The target is a bacterial protein of the PD-(D/E)XK nuclease superfamily, and the chain used here may be one domain of it.

Target sequence: MFYDDELVAQIFKKHKFYSFLEKREVDWRNIIFKKLLPDDSIYIIINNTFFIIECKFQQVAGSVDEKLQTCDFKKKQYQKLLSSLNMEVEYVYLLSDWFRKLEYRDVLDYIISVNCRYYFEYIPLQIFGLPISNL

Starting nanobody (VHH) sequence: QVKLQESGGGLVQPGGSLRLSCASSVPISSLDYMGWYRQAPGKQRELVAGIRSSGSTFYADSVKGRFTISRDDAKNTVFLQMNSLTTEDTAVYYCNALRSDWRRQPDYWGQGTQVTVSS

The predicted pose of the binder on its target:
Amino acid sequence: MFYDDELVAQIFKKHKFYSFLEKREVDWRNIIFKKLLPDDSIYIIINNTFFIIECKFQQVAGSVDEKLQTCDFKKKQYQKLLSSLNMEVEYVYLLSDWFRKLEYRDVLDYIISVNCRYYFEYIPLQIFGLPISNL
Amino acid sequence: QVKLQESGGGLVQPGGSLRLSCASSVPISSLDYMGWYRQAPGKQRELVAGIRSSGSTFYADSVKGRFTISRDDAKNTVFLQMNSLTTEDTAVYYCNALRSDWRRQPDYWGQGTQVTVSS
């Protein structure tokens, strides 16, 4: 994403994150001791804020709400990895409408309680500071 | 439900200043984002300025250096200080907020306040 004369956004998939750290001379192996590789995640960098977006679209019974409970731990691990770069970190779940069911209310409340966020079906561009294209 | 009420619009001469306010019916600390959009006659609604829950701000290029967004958590209010106004700033200004909500759309809009810049 560009604003006129400069690149203000970078988007990459999970496997590129550690290359990004190494190019910035972050010795991540001395910061965390097990590599984070969340499935269905993308990373967006805009204006010194690092967004981790984890997508959950499948309605797999039993274990999905437990996986939604891990956002605080993962956010904190990313904060450690990015601390030398002085970047803010935001952790956002992108969820299908399936997760609007009442059985997920407690875990959705938990996500907010630990300063993580979730949105259904799309992420509003306002959170990134981007123009609303179809408004 | 999040209800947003804008105020502070009006008629002002070019070069003048206005301060818009947007009061929230809920603590603004519970909102993911608050911001201002504007719509001039015959144009699409466009971003003016925004502030995330972290306190970080962003601005449209057309208003950088002239407009300042700020928040007062004790008053549940977000402000837009608009300086050095020109006729191109004439529009209805809308307050917008986001809150993650498992039952509702996250997007909330005020009814708008008119800003008119003319000599």

The site centred on a target strand running from Arg117 through the aromatic Tyr118, Tyr119 and Phe120, and on the loops and helix that followed, where polar Gln126 lay among Pro124, Ile127, Gly129 and Ile132. The target's Glu88 and Glu90 on another strand, and its helical Arg100 and Arg105, added charged surfaces. The starting binder reached the site with all three CDR loops and part of its framework. Numbering is sequential along each chain and follows no antibody scheme. All structures and outcomes here were computed from models of the interface, not measured.

## Mutant 1: Asp32→Leu, Ser56→Gln

Asp32→Leu in CDR1 and Ser56→Gln in CDR2 sharply decreased predicted affinity relative to the starting design. Asp32 had formed a salt bridge with target Arg117 and a hydrogen bond with target Tyr119, while Ser56 only grazed target Glu88. A leucine side chain can make neither bond, but the mutant could not be placed reliably, so the cause remained open.

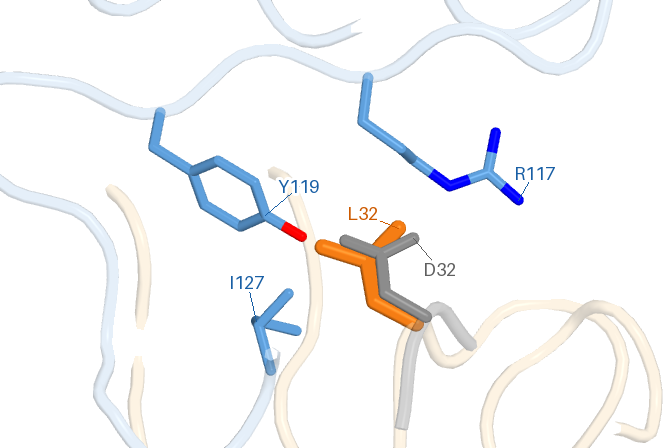
Asp32→Leu, with the old side chain in gray, the new one in orange, and target Arg117, Tyr119 and Ile127 in blue. Here and below, any dashes link polar atoms that lie close in one sampled model; the text goes by what most predictions agree on, which may be fewer bonds.

## Mutant 2: Ser100→Asn

Ser100→Asn in CDR3 left predicted affinity about the same, and was not kept. The serine had rested against target Ile112 and Tyr118 and hydrogen-bonded to the latter's backbone. Asparagine retained only the Tyr118 packing. A new hydrogen bond from binder Ser56 to target Glu90 may have offset the losses.

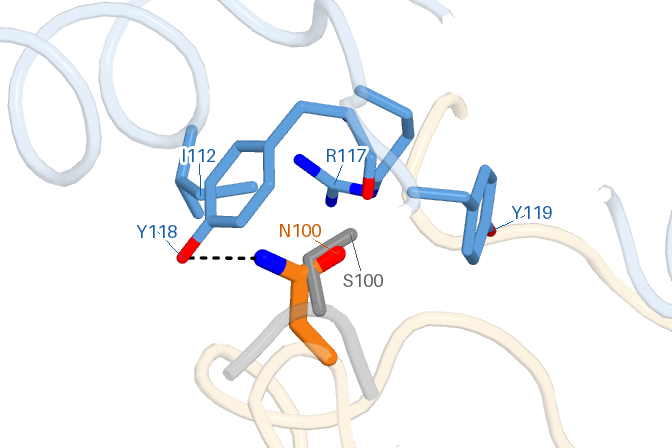
Ser100→Asn beside target Ile112, Arg117, Tyr118 and Tyr119.

## Mutant 3: Asp32→Asn, Asp101→Gly

With Asp32→Asn in CDR1 and Asp101→Gly in CDR3, predicted affinity was essentially unchanged, so the starting design stayed. Asn32 hydrogen-bonded to target Arg117 in place of the salt bridge, and binder position 101 made only glancing contact before and after. This suggested that a negative charge at position 32 was dispensable.

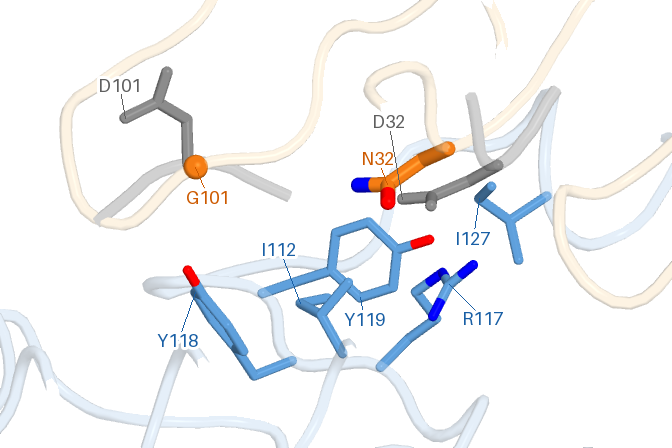
Asp32→Asn and Asp101→Gly with target Arg117, Tyr118 and Tyr119.

## Mutant 4: Asp101→Val, Trp102→Glu

The CDR3 replacements Asp101→Val and Trp102→Glu decreased predicted affinity. The tryptophan had lain against target Leu102, Arg105 and Phe120, with its backbone hydrogen-bonded to target Arg100 and Tyr118. Glutamate merely brushed that Arg100. As binder position 101 stayed peripheral, losing the aromatic ring was the likelier cause, though the two replacements were not separated.

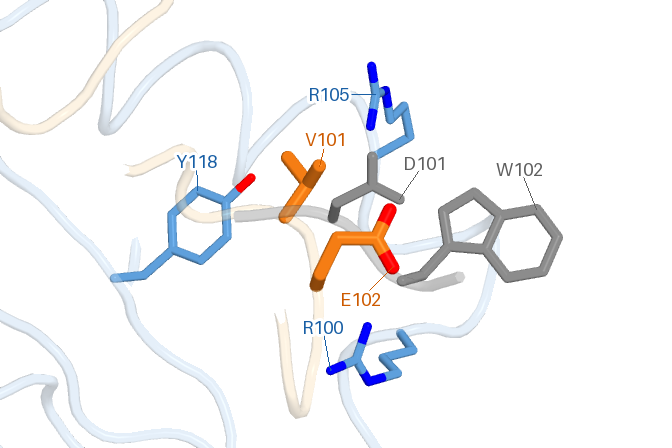
Trp102→Glu and Asp101→Val near target Arg100, Arg105 and Tyr118, with the old binder laid onto the new pose.

## Mutant 5: Leu98→Ile

Leu98→Ile in CDR3 increased predicted affinity, and this mutant became the best design so far. Leucine had contacted target Pro124 and Gln126. Isoleucine kept both and also reached target Tyr119 and Ile127. The two side chains are alike in size and hydrophobicity, so the gain probably came from shape: isoleucine branches closer to the backbone, which seemed to suit this largely nonpolar patch.

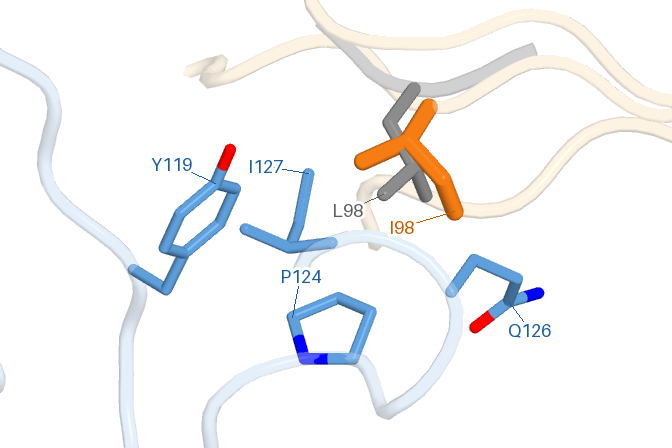
Leu98→Ile among target Tyr119, Pro124, Gln126 and Ile127.

## Mutant 6: Asp32→Met, Ser100→Arg

Adding Asp32→Met and Ser100→Arg to the Ile98 design caused a large decrease in predicted affinity. Methionine leaned on target Tyr119 but lost aspartate's bonds to that residue and to target Arg117. The new arginine still hydrogen-bonded to target Tyr118, without serine's packing. Binder Asn96 also lost its hydrogen bond to target Gln126, so the longer side chains may have disturbed the wider fit.

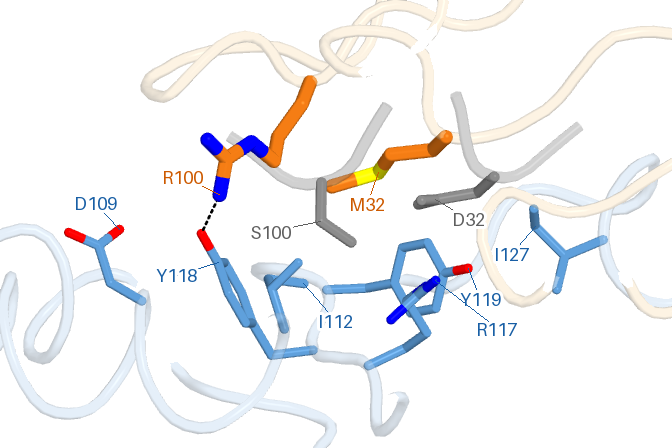
Asp32→Met and Ser100→Arg with target Asp109, Arg117, Tyr118 and Tyr119.

## Mutant 7: Positions 32, 53, 98 and 100

Together, Asp32→Asn, Ser53→Gly, Ile98→Val and Ser100→Val increased predicted affinity, and all four were carried forward. Asn32 gave up the salt bridge to target Arg117 and settled against target Tyr119. In CDR2, Gly53 used its backbone to hydrogen-bond to the same arginine, previously serine's partner. Val98 held only target Pro124 and Gln126, while Val100 traded serine's hydrogen bond for packing across target Tyr118 and Tyr119, whose rings suit a small hydrophobic group.

Elsewhere, binder Tyr33, Leu47 and Ser54 gained contacts with target Ile127, Gly129 and Glu90, respectively, although some other hydrogen bonds were lost. The binder may have seated better overall, but no single replacement could be credited.

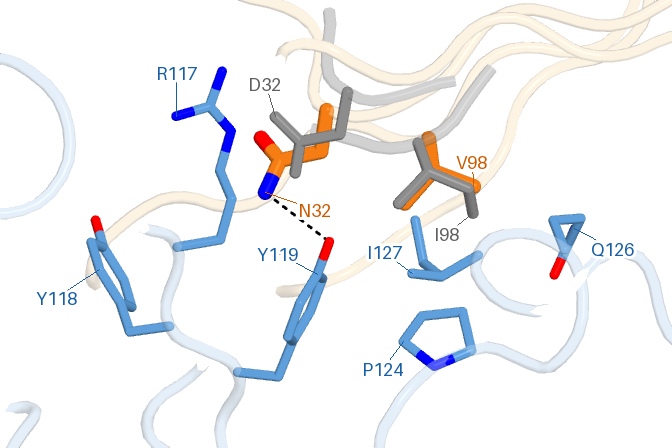
Ile98→Val and Asp32→Asn with target Arg117, Tyr119, Pro124 and Gln126.

## Mutant 8: Positions 33, 54, 56 and 98

Tyr33→Trp, Ser54→Pro, Ser56→Val and Val98→Ala decreased predicted affinity from that of the best design so far. The binder adopted a different pose, with Trp33 on target Asp97 and Arg100, whereas tyrosine had covered target Gln126 and Ile127. Ala98 likewise left target Pro124 and Gln126. Both serines had hydrogen-bonded to target Glu90, and their replacements, lacking hydroxyls, found no lasting partner. Any of these replacements might have prompted the move.

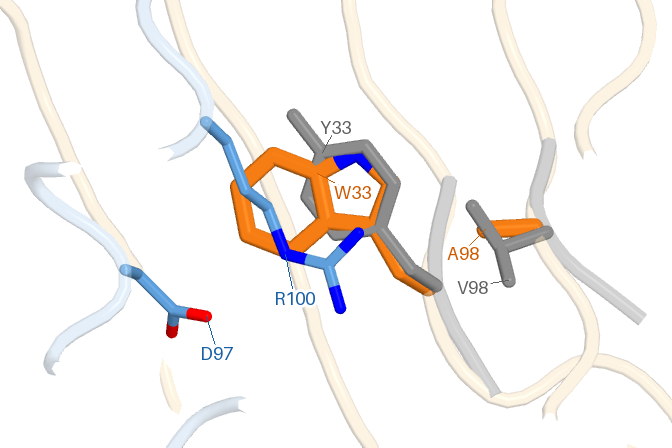
Tyr33→Trp and Val98→Ala near target Asp97 and Arg100, with the old binder laid onto the new pose.

## Mutant 9: Val98→Glu

Val98→Glu alone decreased predicted affinity steeply. Glutamate contacted and hydrogen-bonded to target Tyr119 but abandoned valine's place against target Pro124 and Gln126, and binder Asn96 lost its bond to that glutamine. Partly burying a carboxylate costs hydration energy, which the new bond probably could not repay.

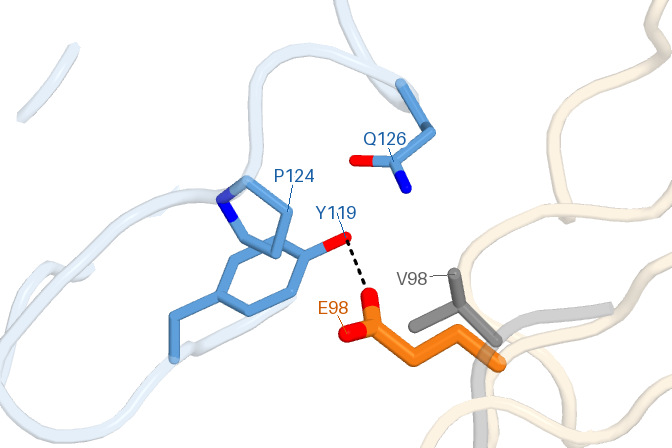
Val98→Glu beside target Tyr119, Pro124 and Gln126.

## Mutant 10: Arg52→Gly

After Arg52→Gly in CDR2, predicted affinity decreased greatly. The long arginine side chain had rested on target Phe51 while hydrogen-bonding to target Thr49 and the backbone of target Ile127. Glycine made no consistent contact. Binder Asn96 and Val98 also lost their respective contacts with target Gln126 and Pro124, suggesting that the arginine helped position more than its own loop.

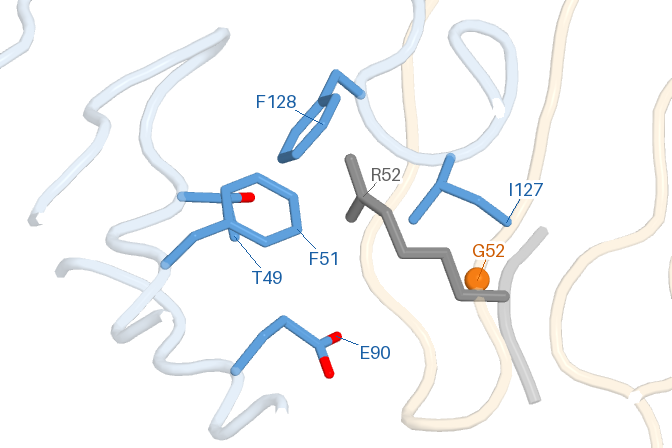
Arg52→Gly with target Thr49, Phe51, Glu90 and Ile127.

## Mutant 11: Positions 56, 58, 101 and 105

Ser56→Ala, Phe58→Val, Asp101→Asn and Gln105→Lys brought a large decrease in predicted affinity. No dependable pose emerged, leaving only the old contacts as clues. Ser56 had bonded to target Glu90, Phe58 had covered target Asn47 and Gly129, and Gln105 had hydrogen-bonded to the target backbone at Phe120 and Tyr122. Losing the hydroxyl, the ring or the amide plausibly mattered more than altering the binder's peripheral Asp101.

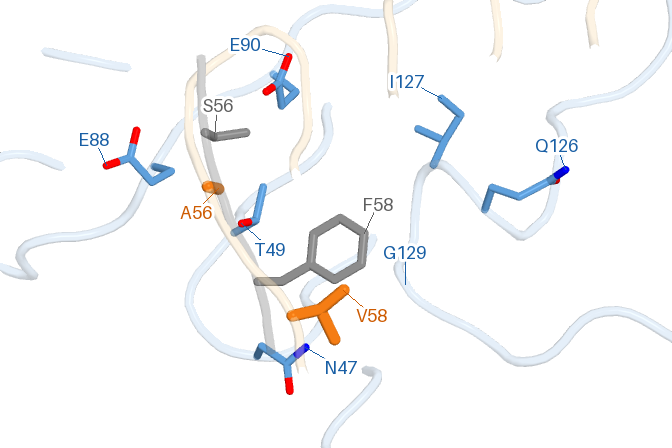
Phe58→Val and Ser56→Ala with target Asn47, Glu88, Glu90 and Gly129.

## Mutant 12: Positions 54, 58, 103 and 107

With Ser54→Lys, Phe58→His, Arg103→Glu and Asp107→Gln, predicted affinity decreased sharply, and the binder's placement was again uncertain. Ser54 and Asp107 had hydrogen-bonded to target Glu90 and Gln126, respectively, and the backbone of Arg103 to target Arg100. The more polar histidine may have packed less well than phenylalanine on target Gly129, but the contacts could not identify a cause.

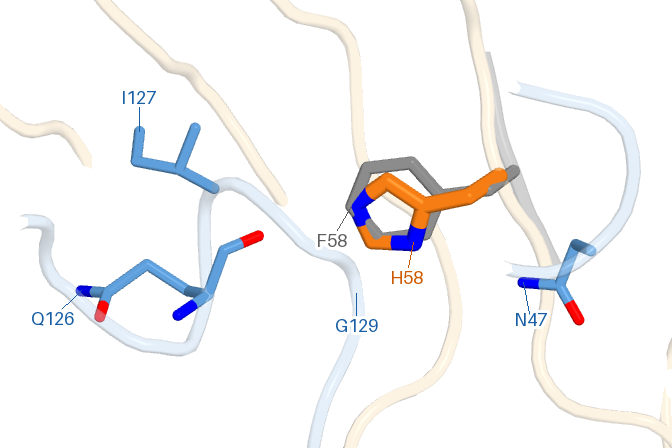
Phe58→His with target Asn47, Gln126, Ile127 and Gly129.

## Mutant 13: Trp102→Tyr, Pro106→Ala

Trp102→Tyr and Pro106→Ala, both in CDR3, increased predicted affinity over mutant 7 and gave the best design so far. The tryptophan had by then only rested against target Arg105. Tyrosine kept that packing, added a hydrogen bond to the same arginine, and bonded through its backbone to target Arg100. A ring bearing a hydroxyl suits arginine's flat, hydrogen-donating end. Neither residue at binder position 106 held a contact, but removing proline may have helped the loop adjust, so either replacement could have contributed.

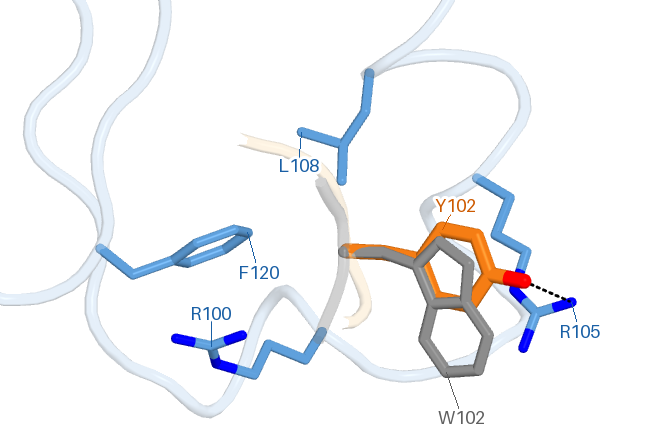
Trp102→Tyr among target Arg100, Arg105, Leu108 and Phe120.

## Mutant 14: Positions 33, 52, 103 and 104

Tyr33→Arg, Arg52→Lys, Arg103→His and Arg104→Gly greatly decreased predicted affinity, and the complex could not be modelled with confidence. Binder Arg103 and Arg104 had only skimmed target Arg100, whereas Tyr33 had lain on target Gln126 and Ile127, and Arg52 had bonded to the latter's backbone. Positions 33 and 52 were therefore the stronger suspects: one lost its ring, and the other kept its charge but lost arginine's hydrogen-bonding geometry.

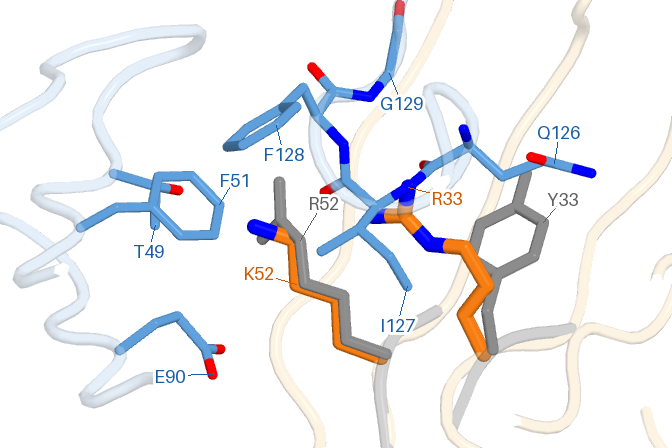
Arg52→Lys and Tyr33→Arg near target Phe51, Glu90, Gln126 and Ile127, with the mutant laid onto the earlier design's pose.

## Mutant 15: Tyr33→Pro, Asp107→Ser

Tyr33→Pro in CDR1 and Asp107→Ser in CDR3 led to a decrease in predicted affinity. Proline preserved tyrosine's contacts with target Gln126 and Ile127, but the shorter serine lost aspartate's hydrogen bond to that glutamine. This was a plausible cause, although proline might also have strained its loop.

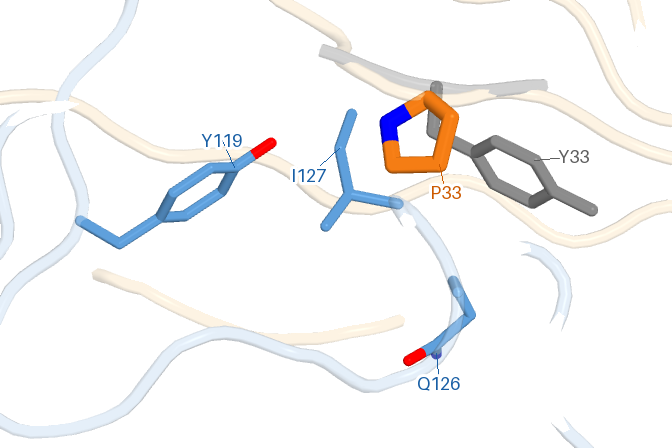
Tyr33→Pro beside target Tyr119, Gln126 and Ile127.

## Mutant 16: Positions 52, 58, 101 and 102

Combining Arg52→His, Phe58→Tyr, Asp101→Ser and Tyr102→Arg decreased predicted affinity steeply. The pose changed: binder positions 52 and 58 left target Ile127 and Gly129 for the surface around target Asp97, while Ser101 remained marginal. The new Arg102 lacked tyrosine's hold on target Arg105 and, despite making backbone hydrogen bonds, lay near target Arg117, where like charges probably repelled.

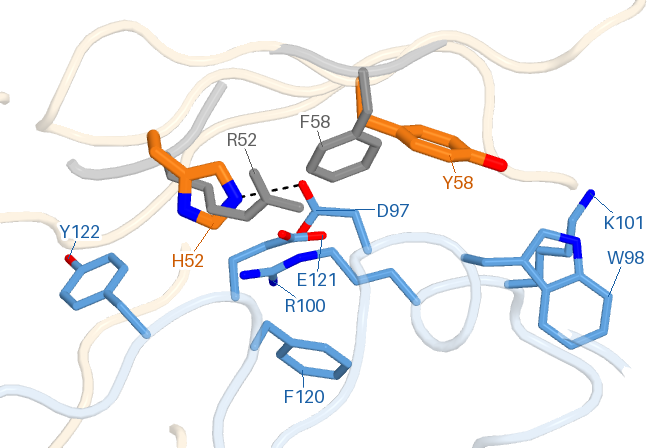
Arg52→His and Phe58→Tyr near target Asp97, Trp98 and Glu121, with the old binder laid onto the new pose.

## The resulting design

Mutant 13 was the best overall, with a confidently modelled interface and far higher predicted affinity than the start. It differed from the starting nanobody by Asp32→Asn, Ser53→Gly, Leu98→Val, Ser100→Val, Trp102→Tyr and Pro106→Ala.

Final sequence: QVKLQESGGGLVQPGGSLRLSCASSVPISSLNYMGWYRQAPGKQRELVAGIRGSGSTFYADSVKGRFTISRDDAKNTVFLQMNSLTTEDTAVYYCNAVRVDYRRQADYWGQGTQVTVSS

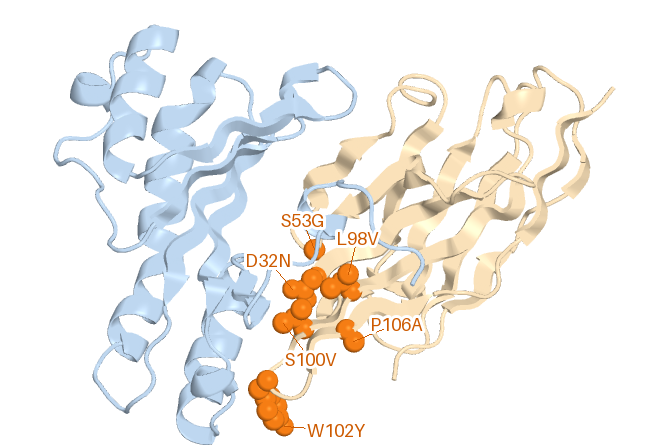
The whole final complex, with the target in pale blue, the binder in pale orange and the side chains that differ from the start as orange spheres.

The clearest lessons came from single replacements. The predictions favored a hydrophobic side chain branched near the backbone at binder position 98, against target Pro124 and Gln126, and arginine at position 52, reaching the backbone of target Ile127. Glutamate at 98 and glycine at 52 were both very costly.

Less directly, the predictions favored neutral asparagine at binder position 32, glycine at 53, valine at 100 against the target's aromatic strand, and an aromatic residue at 102 against target Arg105, best as tyrosine paired with binder Ala106. They also supported keeping binder Tyr33, Asn96 and Asp107 around target Gln126, the serines at 54 and 56 by target Glu90, Phe58 over target Gly129, and Gln105 along the target backbone. Mutants with longer nonpolar side chains at 32, charged ones at 102, or any replacement of Phe58 all lost predicted affinity. These were choices to avoid, though each was tried only alongside other replacements.